User: A glutamine on a loop of the target, a PqqD family protein from Ignavibacteriota, lies just past a helix rich in glutamates. How does this antibody Fv meet it?

Target: MSTFFIPENLAVSDSGFLFLPNTGETFSLNEMGRVIFRMLQQKRSEEEIIAEICSEYQVDRSIVSRDVDDFVSQLKNYSLIKVA

Starting design: VH: DVQLQESGPSLVKPSQTLSLTCSVTGDSVTSRAWSWIRKFPGNRLEYMGYVIYSGEIYYNPSLKSRISITRDTSKNQYYLDLNSVTTEDTATYYCANGARSYWGQGTLVTVSA VL: DIVLTQSPATLSVTPGNSVSLSCRASQSIELALHWYQQKSHESPRLLIKAAKTLLSGIPSRFSGSGSGTDFTLSINSVETEDFGMYFCQQYYTTSYTFGGGTKLEIK

Co-folded model of the target and the binder:
Amino acid sequence: MSTFFIPENLAVSDSGFLFLPNTGETFSLNEMGRVIFRMLQQKRSEEEIIAEICSEYQVDRSIVSRDVDDFVSQLKNYSLIKVA
Amino acid sequence: DVQLQESGPSLVKPSQTLSLTCSVTGDSVTSRAWSWIRKFPGNRLEYMGYVIYSGEIYYNPSLKSRISITRDTSKNQYYLDLNSVTTEDTATYYCANGARSYWGQGTLVTVSA
Amino acid sequence: DIVLTQSPATLSVTPGNSVSLSCRASQSIELALHWYQQKSHESPRLLIKAAKTLLSGIPSRFSGSGSGTDFTLSINSVETEDFGMYFCQQYYTTSYTFGGGTKLEIK
């Protein structure tokens, strides 16, 4: 089970706009990305995130698991989250 | 506030098709997921099926040959058709949103000759 | 299909006492379990989602615990309004199933 954390210098808006002050880079999250990102900020485990999304959207668990993994990988690639 | 209301016949003869409508206000039938659930005499619940935001539909395998769920976005309604009913299909039928945080009042459908 | 076994079938309790209701899955469903309450002549009400998350507006005397195959709904200091049926439901696979229910009644 992987644990992630959000860099303290990352600026986050309610609309899902992200700003990295150190690099000046900006990013935009769609609705699902905002939902996942908020749960990551709350330090929810990947298992908990998948269960919550499957509960709210009734989407197949295998699809949700893959999409969450892909999203987290993208966040790591842009240094928007770090593995503990 | 989301509200759901079931409508349809309260009595259906064996071998006929049971057809129910769920009317939704306060949310769109295309937003998340929408379900049909029934409660048999004796307090047993059965999840019949659901349609998700993309339009993809999932049916309970035990009903797969007889059940159809559709939706009409212009009327903001979704529907249940259950073919070839028997007396064992007598139940209270509920519609519910994807999170199951909102339910209709339920409608009792009796299957009887 | 994933079978959910609820026990006991009936639980008699004096208001003010605490109770625990069990739901056991035939295979691991991780956290993919909901708890519902249904009172006489009412529609089911979702109490707890994802095994342990209490819905907004549900009294804090309700709580859920467990993961995998064994799940518990706890009611601390039962009130008269709590009597009725309680169901668990899994959403681990696309073929959702309910448990057989536990009737909570006044002793």
């Amino acid at each position: 089970m992987s644990t992630f954390f959000i860099p303290e210098n990352l600026a986050v808006s309610d609309s899902g706009f992200l700003f990295l002050p150190n690099t000046g880079e900006t990013f935009s999250l769609n609705e699902m990305g905002r939902v996942i990102f908020r749960m990551l900020q709350q330090k929810r485990s990947e298992e908990e995130i998948i269960a919550e999304i499957c509960s709210e959207y009734q989407v197949d668990r295998s699809i949700v698991s893959r999409d969450v993994d892909d999203f987290v990988s993208q966040l790591k690639n842009y240094s928007l989250i770090k593995v503990a | 506030d989301v509200q759901l209301q079931e409508s349809g016949p309260s009595l259906v003869k064996p071998s006929q098709t049971l057809s129910l409508t769920c009317s939704v206000t306060g949310d769109s039938v295309t937003s998340r997921a929408w379900s049909w659930i029934r409660k048999f005499p004796g307090n047993r619940l059965e999840y019949m099926g659901y349609v998700i935001y993309s339009g993809e539909i999932y049916y309970n395998p035990s009903l797969k040959s007889r059940i159809s769920i559709t939706r009409d976005t212009s009327k903001n309604q979704y529907y249940l058709d259950l073919n070839s009913v028997t007396t064992e299909d007598t139940a209270t039928y509920y519609c519910a949103n994807g999170a199951r945080s909102y339910w209709g009042q339920g409608t009792l459908v009796t299957v009887s000759a | 299909d994933i079978v959910l076994t609820q026990s006991p079938a009936t639980l008699s309790v004096t208001p003010g006492n605490s109770v625990s209701l069990s739901c056991r899955a035939s295979q691991s469903i991780e956290l993919a379990l909901h708890w519902y309450q249904q009172k006489s002549h009412e529609s089911p009400r979702l109490l707890i989602k994802a095994a342990k998350t209490l819905l907004s507006g549900i009294p804090s005397r309700f709580s859920g615990s467990g993961s995998g195959t064994d799940f518990t709904l706890s009611i601390n200091s039962v009130e008269t309004e709590d009597f009725g049926m309680y169901f668990c439901q899994q959403y681990y696979t696309t073929s959702y199933t309910f448990g057989g229910g536990t009737k909570l009644e006044i002793k």

Reply: The structures and binding effects described here are all computed, and none is an experimental measurement. With each chain numbered sequentially, rather than by an antibody scheme, that glutamine is target Q58. Heavy A33, Y50, I52 and R100 surround it, together with light Y96. Along the helix, light L31 lies against target E47 and E48, while light K49 forms salt bridges with target E52 and E56. This design is our first reference, and any variant that improves on the reference replaces it.

User: What does light Y96F do in CDR-L3?

Reply: Computed binding goes down. The tyrosine rests against target Q58, and phenylalanine keeps its ring but lacks the hydroxyl. That group may matter beside a polar glutamine, though the variant cannot be placed reliably enough to tell.

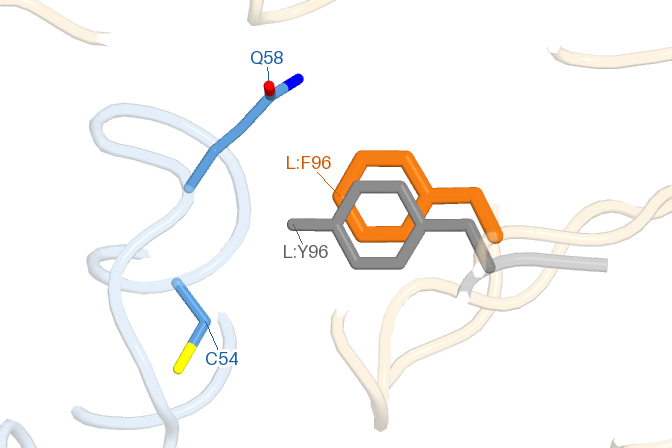
Light Y96F near target C54 and Q58, with the old side chain in gray, the new one in orange and target residues in blue. Here and below, any dashes link polar atoms that lie close in one sampled model; the description keeps to bonds found in a majority of the models.

User: What about heavy R32M/S35Q in CDR-H1?

Reply: Predicted affinity decreases. In the reference, heavy R32 leans on target Y57, and heavy S35 only grazes target Q58. The variant's position is uncertain, and the effects of the two edits cannot be separated.

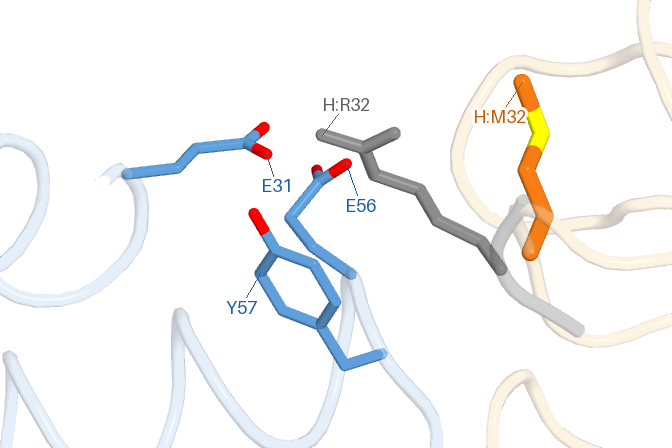
Heavy R32M with target E31, E56 and Y57, the variant overlaid on the reference pose.

User: And light Y96D?

Reply: This variant is less likely to bind, by the model. Aspartate removes the ring that meets target Q58 and brings negative charge toward an acidic site. Either could hurt, but there is no dependable structure to show the new contacts.

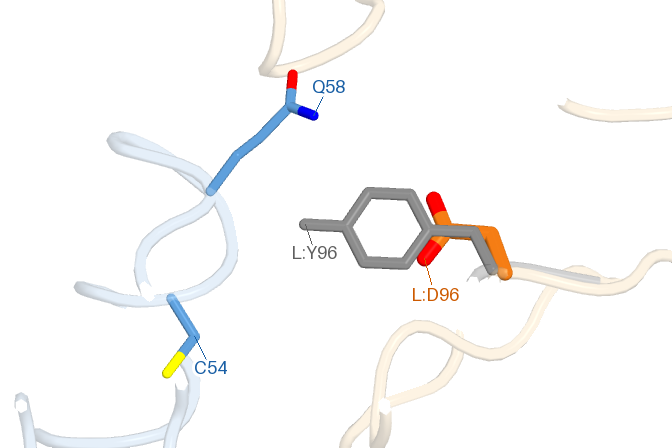
Light Y96D with target C54 and Q58, the variant overlaid on the reference pose.

User: How does heavy A33Q/light Y92Q fare?

Reply: Computed binding goes down, so the starting design remains the reference. There, heavy A33 sits against target Q58 and light Y92 against target R61. Glutamine might crowd the first spot or give up aromatic packing at the second, but the model settles on no clear arrangement, and neither edit is isolated.

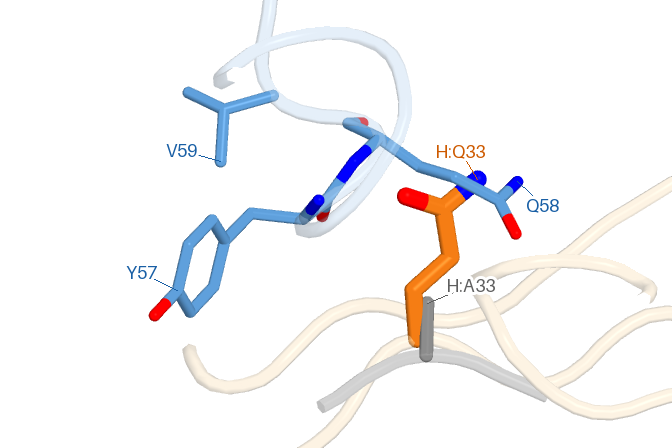
Heavy A33Q with target Y57, Q58 and V59, the variant superimposed on the reference pose.

User: What happens with heavy S101N in CDR-H3?

Reply: Predicted affinity increases, and this variant becomes the reference. Neither serine nor asparagine keeps consistent contact with the target, but neighbouring heavy R100 gains a salt bridge to target E56. The benefit may therefore be indirect, through a change in how the loop presents its arginine.

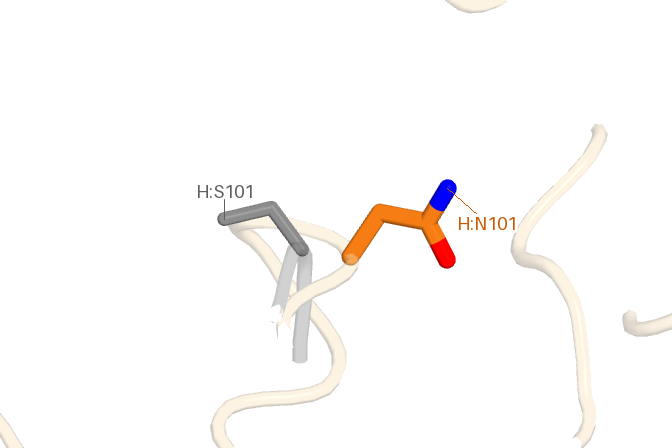
Heavy S101N, with no target residue near enough to draw.

User: What does light A32F do in CDR-L1?

Reply: Computed binding goes up, and the edit is carried forward. Alanine hardly reaches target R61, whereas phenylalanine nestles against target I50, A51, C54 and R61. The ring plausibly covers a largely nonpolar patch that a methyl group leaves open. Elsewhere, heavy Y47 gains a hydrogen bond to target Q58 and light Y92 gains a backbone hydrogen bond to target R61, while light E30 loses its salt bridge with that arginine.

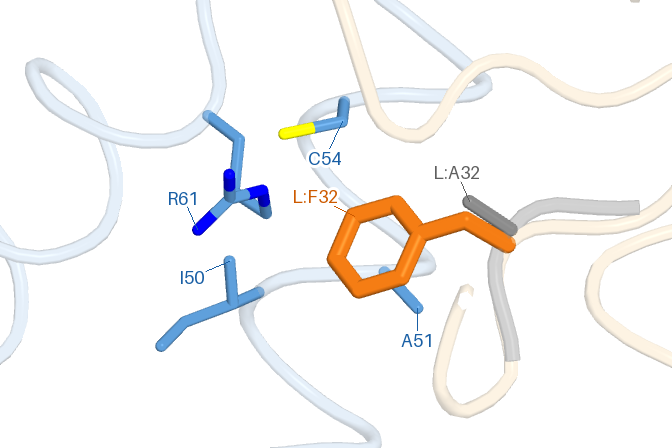
Light A32F with target I50, A51, C54 and R61.

User: And light Y92W?

Reply: Predicted affinity is essentially unchanged, so tyrosine stays. Tryptophan preserves both the packing against target R61 and the backbone hydrogen bond to it. Either aromatic seems to serve, with no evident reward for the larger ring.

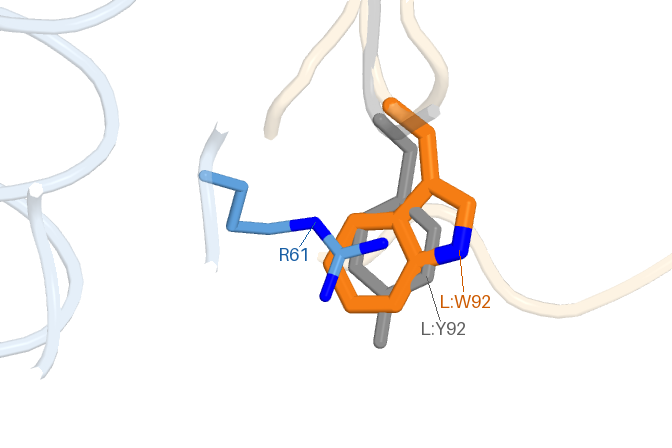
Light Y92W beside target R61.

User: What about heavy R100F?

Reply: Computed binding goes down sharply. The arginine's salt bridge with target E56 disappears, and phenylalanine finds no lasting contact. The light chain's contacts shift too: light A50 meets target A51, light T94 leaves target D60, and light E30 is no longer near target E47. Losing a positive partner for the acidic helix is the likeliest cause of the drop.

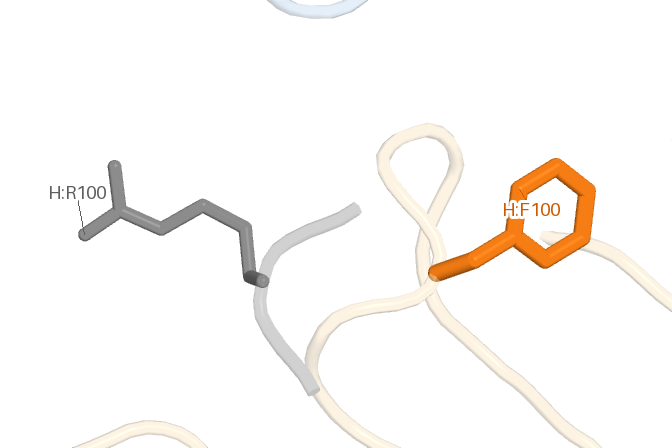
Heavy R100F, with the earlier binder overlaid on the new pose and no target residue near enough to draw.

User: How does the framework edit light K49E turn out?

Reply: By the model, the variant is much less likely to bind. In the reference, the lysine lies against target E52 and forms a salt bridge with it. Glutamate instead puts negative charge beside target E52 and E56. It makes a hydrogen bond to target S55, and light T53 gains others to target R44 and E52, but light F32 loses touch with target I50 and light Y91 loses its packing against target A51. Repulsion probably outweighs the new bonds.

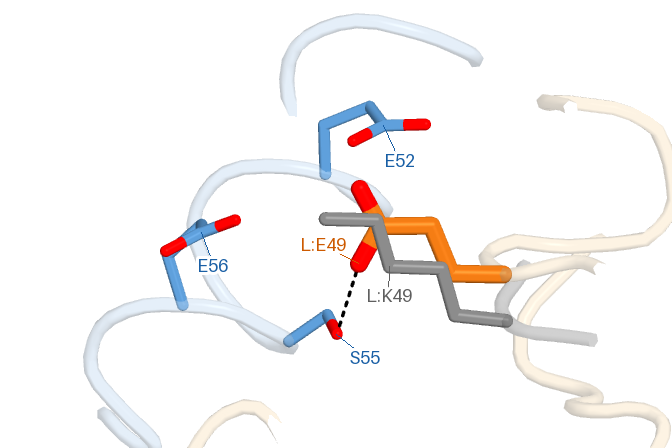
Light K49E with target E52, S55 and E56.

User: What comes of heavy Y53F/light E30G?

Reply: Predicted affinity increases, and both edits enter the reference. Light E30 holds a negative charge close to target E47, while glycine merely brushes that residue. Heavy position 53, in CDR-H2, stays peripheral, skimming target V59 as tyrosine and target Y57 and V59 as phenylalanine. Relief of repulsion is a reasonable reading, but neither edit is tested alone, so neither can take the credit.

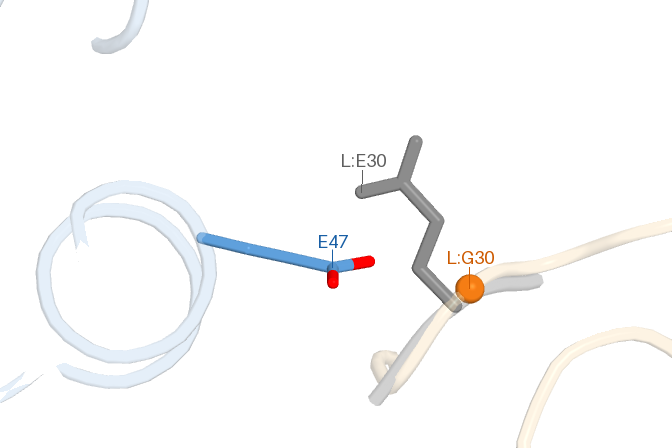
Light E30G beside target E47.

User: What does light F32A do in this reference?

Reply: Computed binding goes down steeply. The ring's packing against target I50, A51, C54 and R61 shrinks to a faint touch on R61, and light Y92 loses its backbone hydrogen bond to that residue. This reversal supports the idea that the phenylalanine both covers the patch and helps position the neighbouring loop.

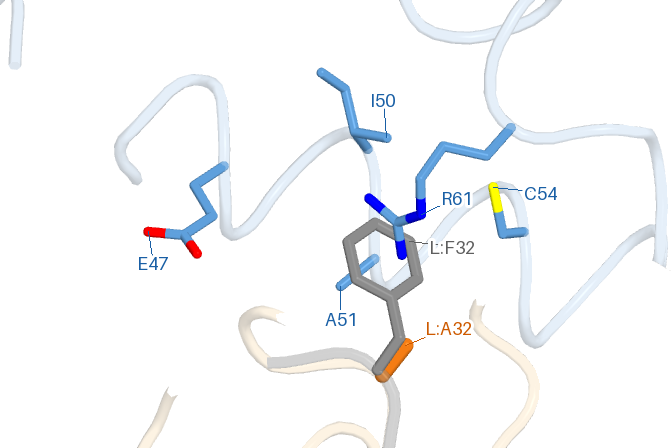
Light F32A with target E47, I50, A51, C54 and R61.

User: And heavy I52L in CDR-H2?

Reply: Predicted affinity decreases greatly. Both side chains rest against target Q58, so the contacts do not explain the result. Isoleucine branches closer to the backbone than leucine, and that shape may fit better here.

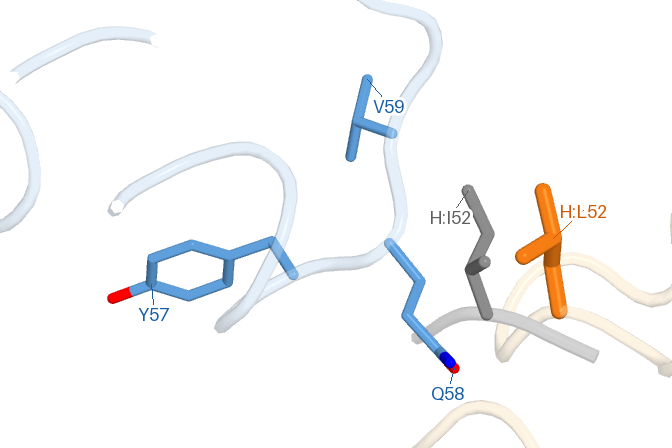
Heavy I52L with target Y57, Q58 and V59.

User: What about light L31E?

Reply: The model makes this variant far less likely to bind. Leucine lies across target E47 and E48 and makes a backbone hydrogen bond to E47. No trustworthy placement emerges for the variant, but a glutamate next to those acidic residues would be expected to repel them.

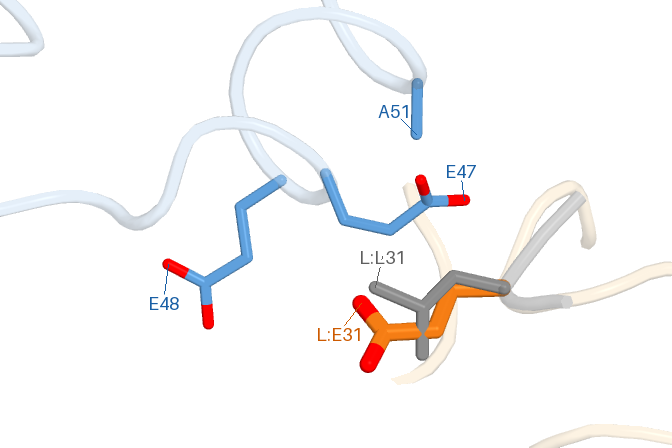
Light L31E with target E47, E48 and A51.

User: How does light T53V in CDR-L2 fare?

Reply: Computed binding holds about level, and the reference keeps threonine. That residue just reaches target R44, while the similarly sized valine just reaches target E52. With so little contact, the hydroxyl appears to matter little.

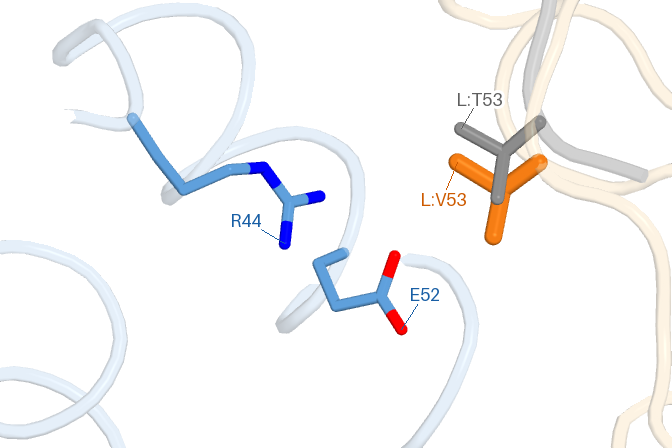
Light T53V with target R44 and E52.

User: What happens with heavy A99D in CDR-H3?

Reply: Predicted affinity stays about the same, and the edit is not kept. Alanine only grazes target S55 and E56, whereas aspartate presses against both and hydrogen-bonds to S55. However, heavy R32 loses the salt bridge it makes with target E56 in the reference, so the gain and loss may cancel.

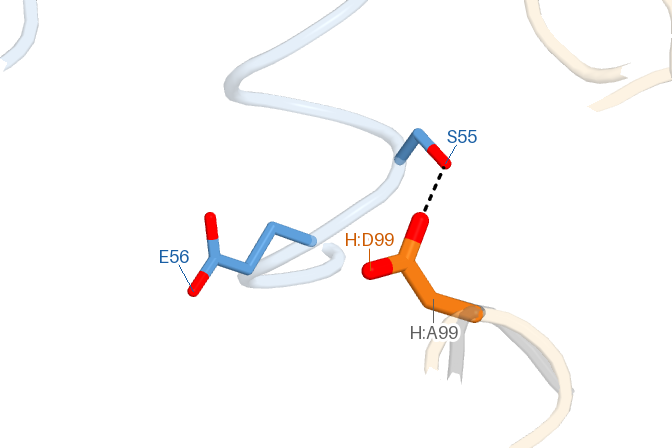
Heavy A99D with target S55 and E56.

User: And light L31K?

Reply: Computed binding goes down by a wide margin. Lysine forms a salt bridge with target E48, and heavy F53 settles against target V59, but the leucine's packing against target E47 and E48 is gone, along with its backbone hydrogen bond. Since both charges fare badly here, the position seems to depend on leucine's nonpolar fit, perhaps against the carbon stems of the glutamates.

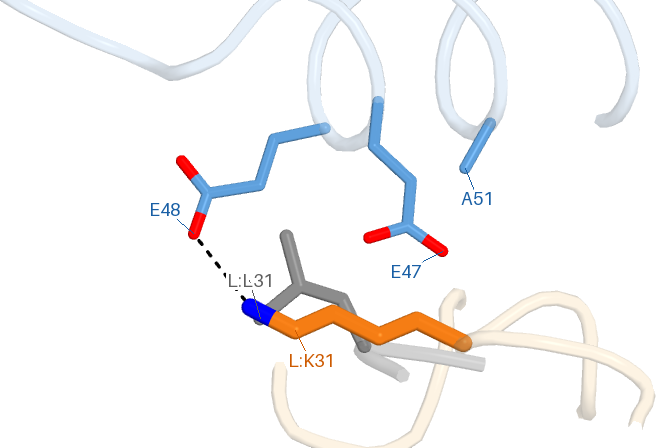
Light L31K with target E47, E48 and A51.

User: Which design comes out best overall?

Reply: It is the reference carrying heavy Y53F/S101N and light E30G/A32F. Its predicted affinity is far higher than that of the starting design, and its modelled interface is moderately confident.

Best design: VH: DVQLQESGPSLVKPSQTLSLTCSVTGDSVTSRAWSWIRKFPGNRLEYMGYVIFSGEIYYNPSLKSRISITRDTSKNQYYLDLNSVTTEDTATYYCANGARNYWGQGTLVTVSA VL: DIVLTQSPATLSVTPGNSVSLSCRASQSIGLFLHWYQQKSHESPRLLIKAAKTLLSGIPSRFSGSGSGTDFTLSINSVETEDFGMYFCQQYYTTSYTFGGGTKLEIK

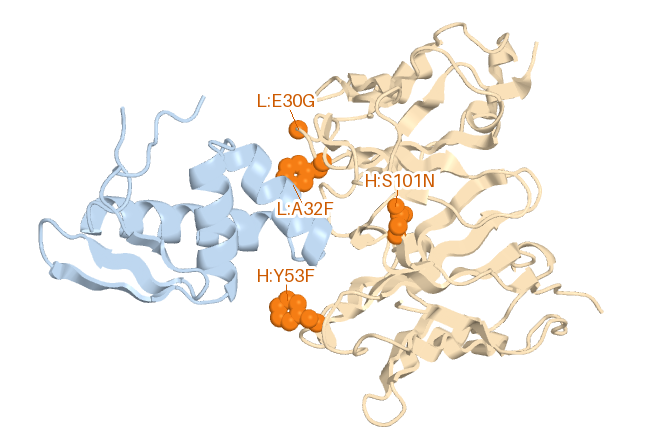
The whole final complex, with the target in pale blue, the binder in pale orange and side chains that differ from the start as orange spheres.

User: So what does this target want from a binder?

Reply: The predictions favor close packing around target Q58, supplied by heavy A33, Y50 and I52 and light Y96, with a hydrogen bond from heavy Y47. Even conservative edits at heavy I52 and light Y96 lower computed binding.

Along the helix, they favor an aromatic ring at light 32, covering target I50, A51, C54 and R61, and leucine at light 31. Light H34 and Y91 engage target S55 and light T94 meets target D60, though these positions are untested. At light 92, tyrosine and tryptophan serve about equally against target R61.

Positive charge is favored in particular places: light K49 pairs with target E52, and heavy R100 and R32 with target E56. The predictions argue against removing those charges, shrinking light F32 to alanine, or putting an acid at light 31, light 49 or possibly light 30. They also disfavor lysine at light 31, where a new salt bridge appears not to repay the lost packing, even on this acidic surface.